Biochemist: The target is a bacterial SCP2 domain-containing protein.

Target sequence: MATIKEVMESLPGIFKPGKAKGWNRVILFDLGGEEPSKWTLTIQDGAASVEEGETTKPRLIITGNSEHIVQMFTGEVPPMKLVNSRKVKMKGPMMDSIAFSGLWDIPKKG

Starting minibinder sequence: NLKFKNERDEIAYLLKILDFIIAVVGDPSVDTDFMRDLVENSPEVRRELLRFYNKYAGTDVEENGDEFSIFLERMARKYGQ

Backbone model:
Amino acid sequence: MATIKEVMESLPGIFKPGKAKGWNRVILFDLGGEEPSKWTLTIQDGAASVEEGETTKPRLIITGNSEHIVQMFTGEVPPMKLVNSRKVKMKGPMMDSIAFSGLWDIPKKG
Amino acid sequence: NLKFKNERDEIAYLLKILDFIIAVVGDPSVDTDFMRDLVENSPEVRRELLRFYNKYAGTDVEENGDEFSIFLERMARKYGQ
């Protein structure tokens, strides 16, 4: 069973750099649930890096319980199902929300 | 404004936009397969979806739920049957 820390730290390894050419953004994960935490994802020059902690003026804020973020990035639950059920929310420009959703090599479960 | 090198790339990206809109709306009565079929087979539907995307692309997703619902309903009615 993956922890939120393990999942967030794994993001650079599942990042698709070719899908982010010219896309430079800072994303805040503002996570709740029984293990609340904040994570800053920086995508710059085709590279992704993750640090625990919040940042000022993120372009996109992703909110949800940590267990749902784990489910999303491990492929246990499809991301669009989590958005549809309001378990994961995105605040920020529509164009950036759509671009973000395509950046990750997530296992598909049918 | 998006520009595409070919129809295949246009369809693929517009389907991502459509899937996102459907997820945000969260209405189980939306016929996803039908809406995807419209995008795949109708250049007019693709033009309208792209126009809609261009109008809202820079705006906050959380503020547009009603507009997304209205758009899906209009497309289903206009191109349905």

All structures and binding effects here are computed, not measured. What does Thr59Ile/Asp60Tyr in the binder do?

Structural biologist: Predicted affinity decreases sharply. Both positions lie in a loop. Ile59 keeps the backbone hydrogen bond to target Met94, and Tyr60 spreads over target Lys91, Gly92 and Pro93, where aspartate met only Gly92. Binder Ile21 loses target Met94, so the bulkier loop may shift the fit. Neither replacement is kept.

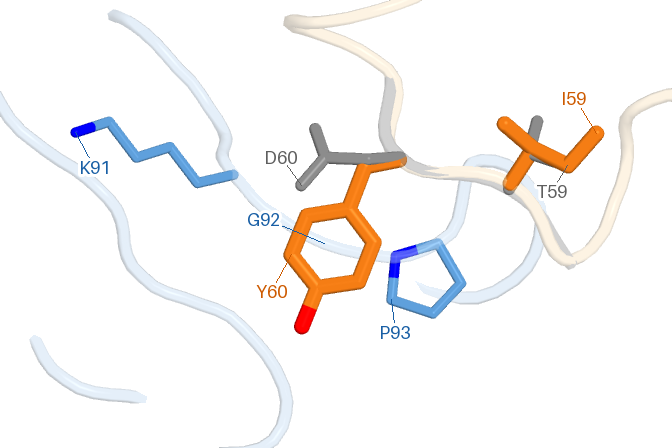
Thr59Ile/Asp60Tyr near target Lys91, Gly92 and Pro93, with old side chains gray, new ones orange and target residues blue. Each close-up shows one of several predicted models, with close polar atoms joined by dashes; the discussion ignores those that don't recur across predictions.

Biochemist: How does Phe20Asn/Val61Leu fare?

Structural biologist: There is a large decrease in predicted affinity, and no reliable bound arrangement emerges. In the starting binder, Phe20 in helix 1 rests against target Met80, Met94, Ser97 and Ile98, while Val61 in helix 4 meets target Gly92 and Met94. Polar asparagine probably suits that greasy surface poorly, though leucine may also crowd its site.

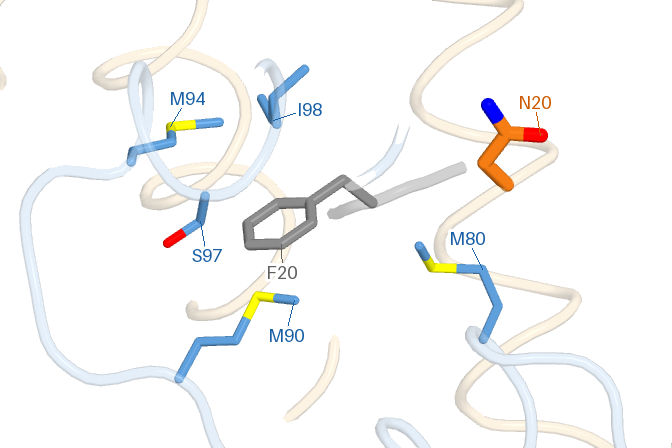
Phe20Asn laid onto the earlier design's pose, with target Met80, Met90, Met94, Ser97 and Ile98.

Biochemist: And Tyr53Phe/Val61Asn?

Structural biologist: Predicted affinity decreases. Phe53 in helix 3 keeps tyrosine's contacts with target Met94, Met95 and Ile98. Asn61 adds hydrogen bonds to target Ser97 and the backbone of Met90, Gly92 and Met94. Those may not repay the cost of stripping water from an amide, although the missing tyrosine hydroxyl could matter too.

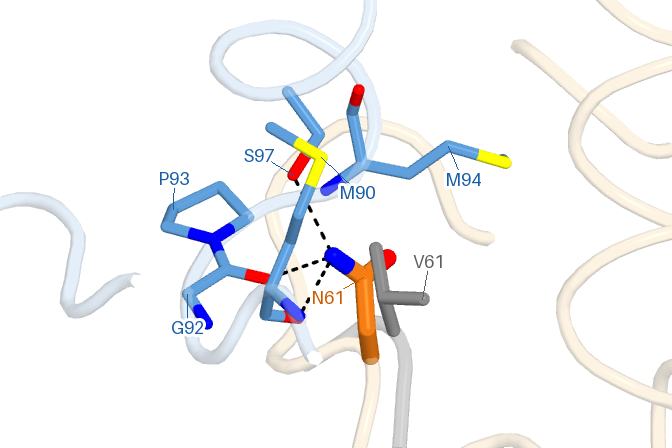
Val61Asn among target Met90, Gly92, Met94 and Ser97.

Biochemist: What about Asp19Lys/Thr59Gln?

Structural biologist: Predicted affinity is essentially unchanged. Lys19 in helix 1 leans on target Met80, which aspartate only grazed. Gln59 retains the bond to target Met94, a backbone interaction that needs no particular side chain. The starting binder remains the best design so far.

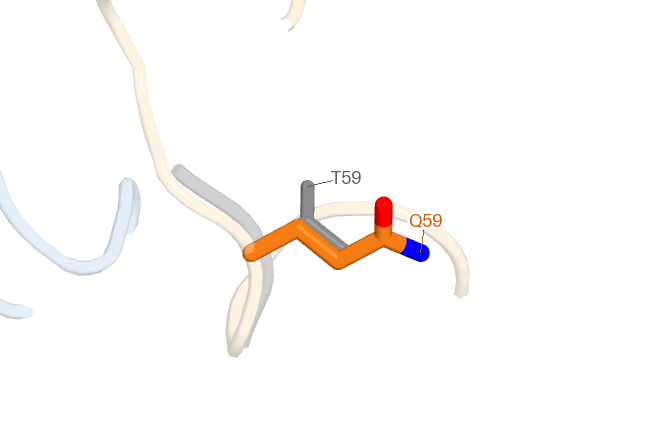
Thr59Gln, with no target residue close enough to draw.

Biochemist: What happens with Ile17Ala?

Structural biologist: This single replacement decreases predicted affinity greatly. Ile17 in helix 1 sits against target Ile98, whereas alanine scarcely reaches it or Met94. Binder Tyr13 picks up target Ile98 and other contacts shift, but apparently nothing makes up for the lost hydrophobic bulk.

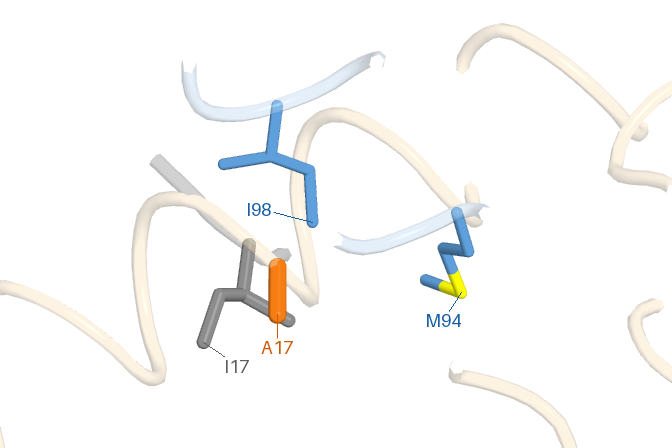
Ile17Ala beside target Met94 and Ile98.

Biochemist: And the trial of Gly58Glu/Asn64Ala?

Structural biologist: Predicted affinity increases, making this the best design so far. Loop residue Gly58 only brushed target Pro93, but glutamate forms a salt bridge with target Arg59 and lies against Met95. Position 64 in helix 4 has no steady target contact either way, though alanine generally favors helices. Binder Glu62 also gains a salt bridge to target Lys89. Charge pairing and helix stability could both contribute, and both replacements carry forward.

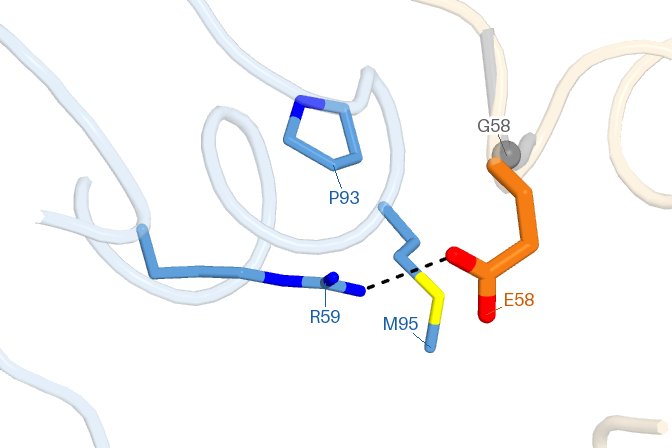
Gly58Glu with target Arg59, Pro93 and Met95.

Biochemist: On that background, what does Phe20Val/Thr59Phe do?

Structural biologist: It brings a steep decrease in predicted affinity. Val20 still reaches target Met80 and Ile98 but gives up the ring's contacts with Met94 and Ser97. Phe59 merely preserves the backbone bond, and binder Glu62 loses its salt bridge. Valine may be too small, though this trial cannot separate the two replacements.

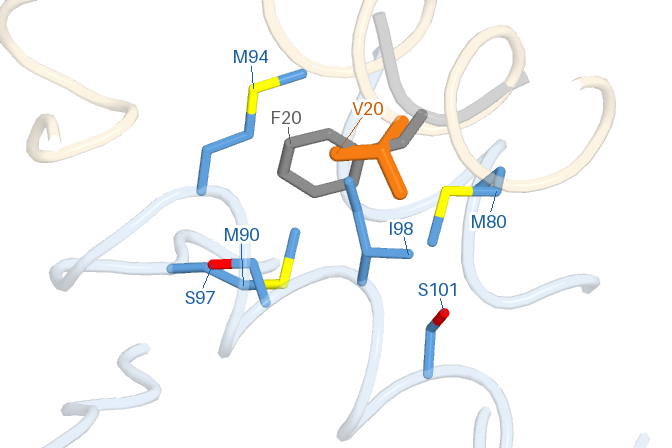
Phe20Val facing target Met80, Met94, Ser97 and Ile98.

Biochemist: What comes of Ala57Val/Phe68Thr?

Structural biologist: Predicted affinity decreases markedly. In the loop, Val57 keeps alanine's backbone hydrogen bonds to target Met94 and Met95. In helix 4, Thr68 hardly reaches target Met94, which Phe68 covered, and binder Phe20 loses that methionine too. Poorer burial of Met94 is a plausible cause, as is loop strain from the branched valine.

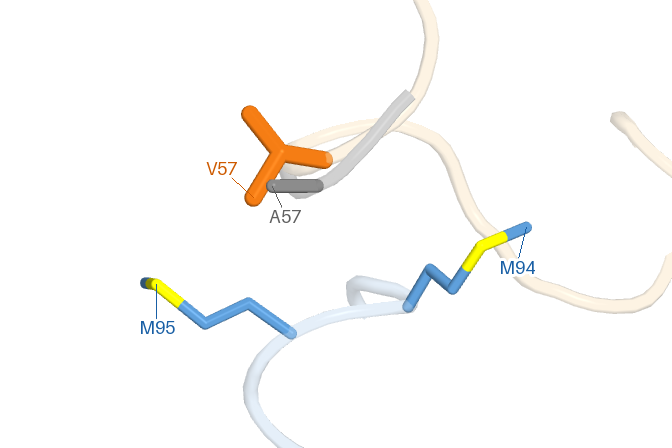
Ala57Val next to target Met94 and Met95.

Biochemist: How about Ala57Ile/Val61Glu?

Structural biologist: The decrease in predicted affinity is large, and the complex is too uncertain to assign new contacts. Ala57 and Val61 normally hold the target backbone at Gly92, Met94 and Met95. Extra bulk at one position, or a charge among methionines at the other, could prevent that close approach.

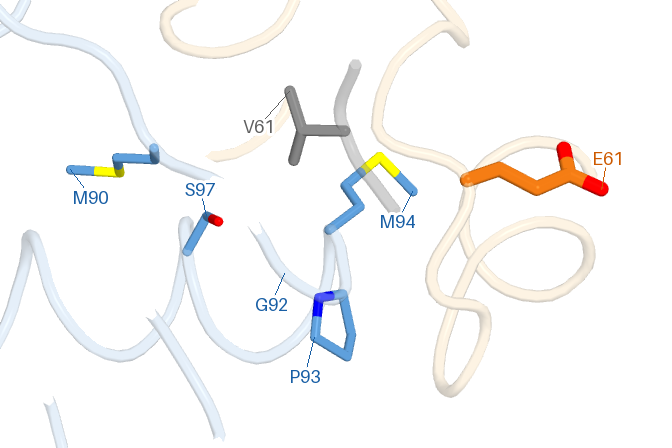
Val61Glu laid onto the earlier design's pose, with target Met90, Gly92, Met94 and Ser97.

Biochemist: What is the effect of Asp60Glu/Glu62Asp?

Structural biologist: Predicted affinity holds about level, so neither is adopted. Glu60 touches target Gly92 and bonds to its backbone, as aspartate did. The shorter Asp62 in helix 4 loses the salt bridge to target Lys89, suggesting that this pairing contributes little.

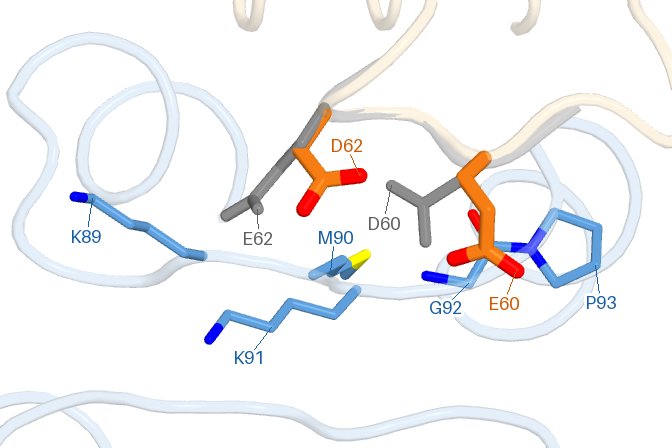
Asp60Glu/Glu62Asp along target Lys89 through Pro93.

Biochemist: And Asn1His?

Structural biologist: Predicted affinity barely moves. Neither residue at the binder's amino terminus engages the target consistently. The bridge from binder Glu62 to target Lys89 disappears again, with no evident cost.

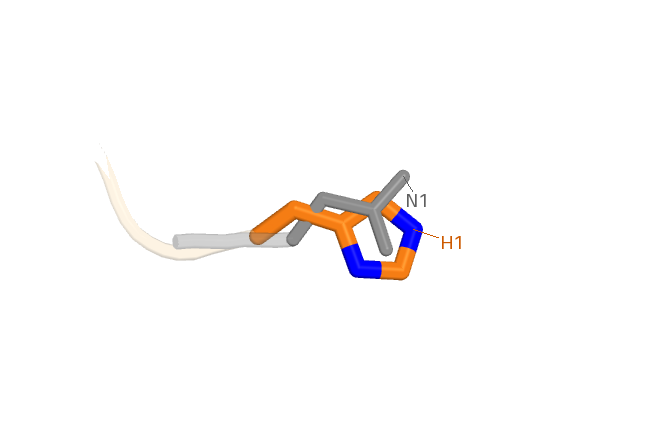
Asn1His, with no target residue near enough to show.

Biochemist: What does Tyr53Asp/Ala57Leu give?

Structural biologist: A sharp decrease in predicted affinity, with no dependable placement of the binder. Aspartate would put a charge where tyrosine covered target Met94, Met95 and Ile98, and leucine might obstruct the loop's backbone pairing. Either could be responsible.

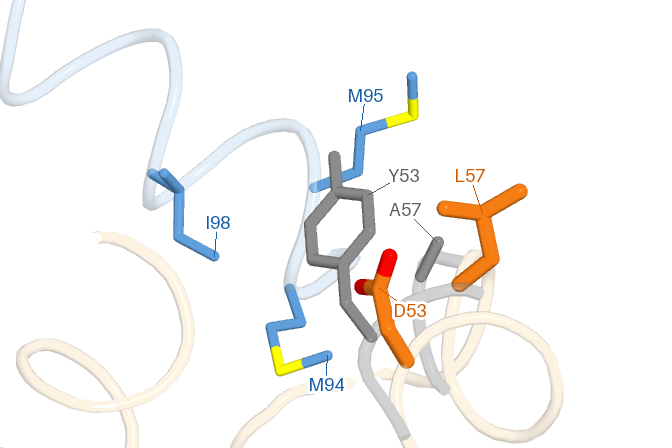
Tyr53Asp/Ala57Leu with target Met94, Met95 and Ile98.

Biochemist: How does Gly65Ala/Ser69Lys turn out?

Structural biologist: It increases predicted affinity, and both replacements join the best design so far. Neither helix 4 position has a lasting target contact before or after. Elsewhere, target Met94 gains binder Ile21 and loses binder Phe20. The contacts don't explain the gain, though exchanging flexible glycine for alanine may steady the helix.

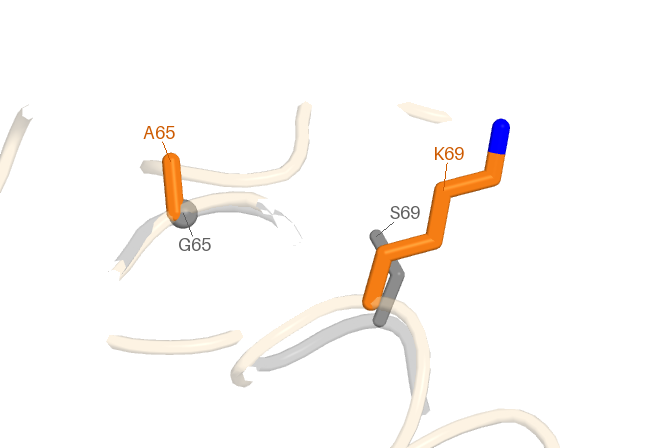
Gly65Ala/Ser69Lys, with no target residue close enough to appear.

Biochemist: What about Val61His?

Structural biologist: Predicted affinity decreases steeply. Histidine lies against target Met90 and bonds to its backbone, but forfeits valine's backbone bond to target Gly92 and its contact with Met94. The larger, more polar ring apparently cannot sit where valine does.

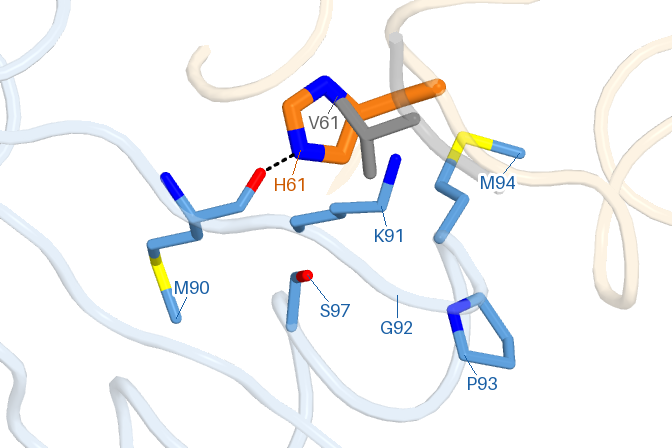
Val61His near target Met90, Gly92, Met94 and Ser97.

Biochemist: And Lys16Phe?

Structural biologist: Here predicted affinity increases. Lys16 in helix 1 met only target Ile98, while phenylalanine spans target Met80, Ile98 and Ser101. Nearby, binder Asp19 gains target Met80, binder Ile21 gains target Ile98, and binder Phe20 trades target Met80 for Ser101. An aromatic ring probably covers this largely nonpolar patch better than a charged chain. This becomes the best design so far.

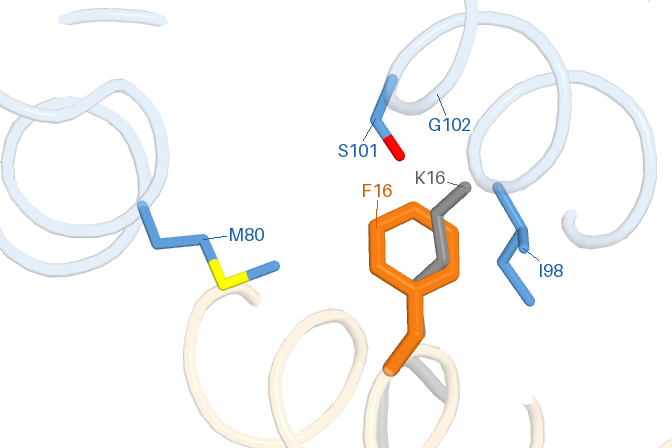
Lys16Phe with target Met80, Ile98, Ser101 and Gly102.

Biochemist: What follows from Asp60Glu/Ala64Glu?

Structural biologist: A large decrease in predicted affinity. Glu60 retains the hydrogen bond to target Gly92. Ala64 by now rests on target Met94, and glutamate loses that contact. Since Asp60Glu is tolerated in the earlier pair, position 64 is the likelier cause, but neither trial isolates it.

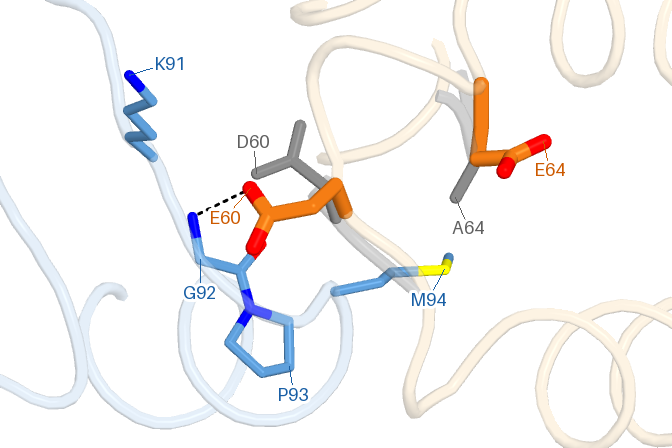
Asp60Glu/Ala64Glu beside target Lys91 through Met94.

Biochemist: How does Phe52His/Glu58Trp compare?

Structural biologist: Predicted affinity decreases greatly. Trp58 lies against target Arg59 and Met95 but cannot make glutamate's salt bridge. His52 in helix 3 loses phenylalanine's faint contact with target Met94, and binder Glu62 loses a bridge it now makes to target Arg86. Lost charge pairing may be the reason, although histidine could also disturb the binder's fold.

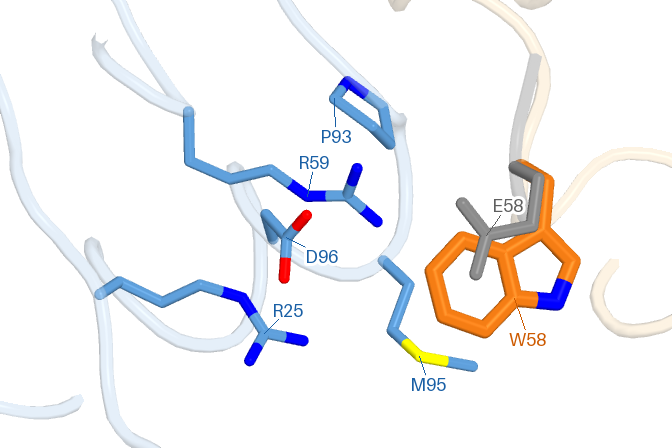
Glu58Trp among target Arg25, Arg59, Pro93, Met95 and Asp96.

Biochemist: What does Ala57Ser do?

Structural biologist: It leaves predicted affinity about the same, and alanine stays. Serine preserves the backbone bonds to target Met94 and Met95 and still nestles against Met95. Given the pairs containing valine, isoleucine or leucine here, small size may matter more than hydrophobicity.

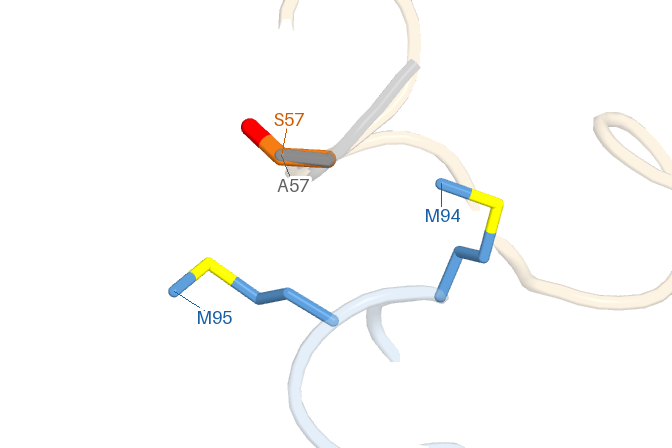
Ala57Ser next to target Met94 and Met95.

Biochemist: And Asp19Ile?

Structural biologist: There is no appreciable change in predicted affinity. Isoleucine only skims target Met80, which aspartate contacted, and binder Phe20 replaces Phe16 against that methionine. With lysine also tolerated earlier, position 19 seems permissive. Aspartate is retained.

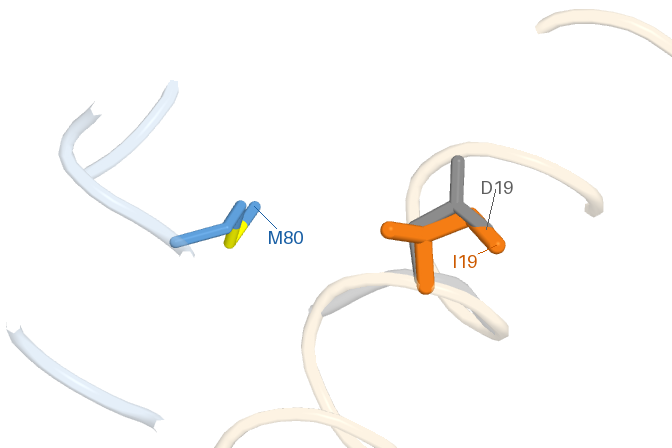
Asp19Ile beside target Met80.

Biochemist: Which design is best overall?

Structural biologist: The one carrying Lys16Phe/Gly58Glu/Asn64Ala/Gly65Ala/Ser69Lys. Its predicted affinity shows a large increase over the start, and its interface is modelled with confidence.

Final sequence: NLKFKNERDEIAYLLFILDFIIAVVGDPSVDTDFMRDLVENSPEVRRELLRFYNKYAETDVEEAADEFKIFLERMARKYGQ

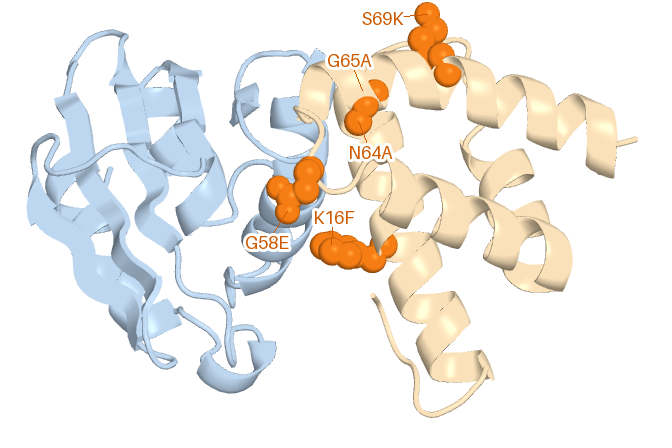
The whole final complex, with the target pale blue, the binder pale orange and side chains that differ from the start as orange spheres.

Biochemist: So what does this target want from a binder?

Structural biologist: The predictions favor broad hydrophobic cover over target Met80, Met94, Met95 and Ile98. The binder supplies it with aromatic rings at 16, 20 and 53 and isoleucines at 17 and 21. Single replacements support Phe16 and Ile17 directly, while the evidence for Phe20 and Tyr53 comes from pairs.

They also favor close backbone pairing of binder positions 57, 59 and 61 with target Gly92, Met94 and Met95. That goes with a small residue at 57, alanine or serine, and valine at 61. Glutamate at 58 complements target Arg59. Alanines at binder positions 64 and 65 and lysine at 69 may support helix 4, though these and Glu58 are favored only as parts of pairs. Binder positions 1, 19 and 62 appear forgiving.

The predictions argue against shrinking the hydrophobic side chains or making them polar, enlarging 57, putting bulky or polar groups at 61, and giving up the acid at 58 or adding one at 64. Extra contacts or hydrogen bonds alone do not ensure higher predicted affinity: the favored designs extend the interface while keeping both the nonpolar cover and the backbone pairing.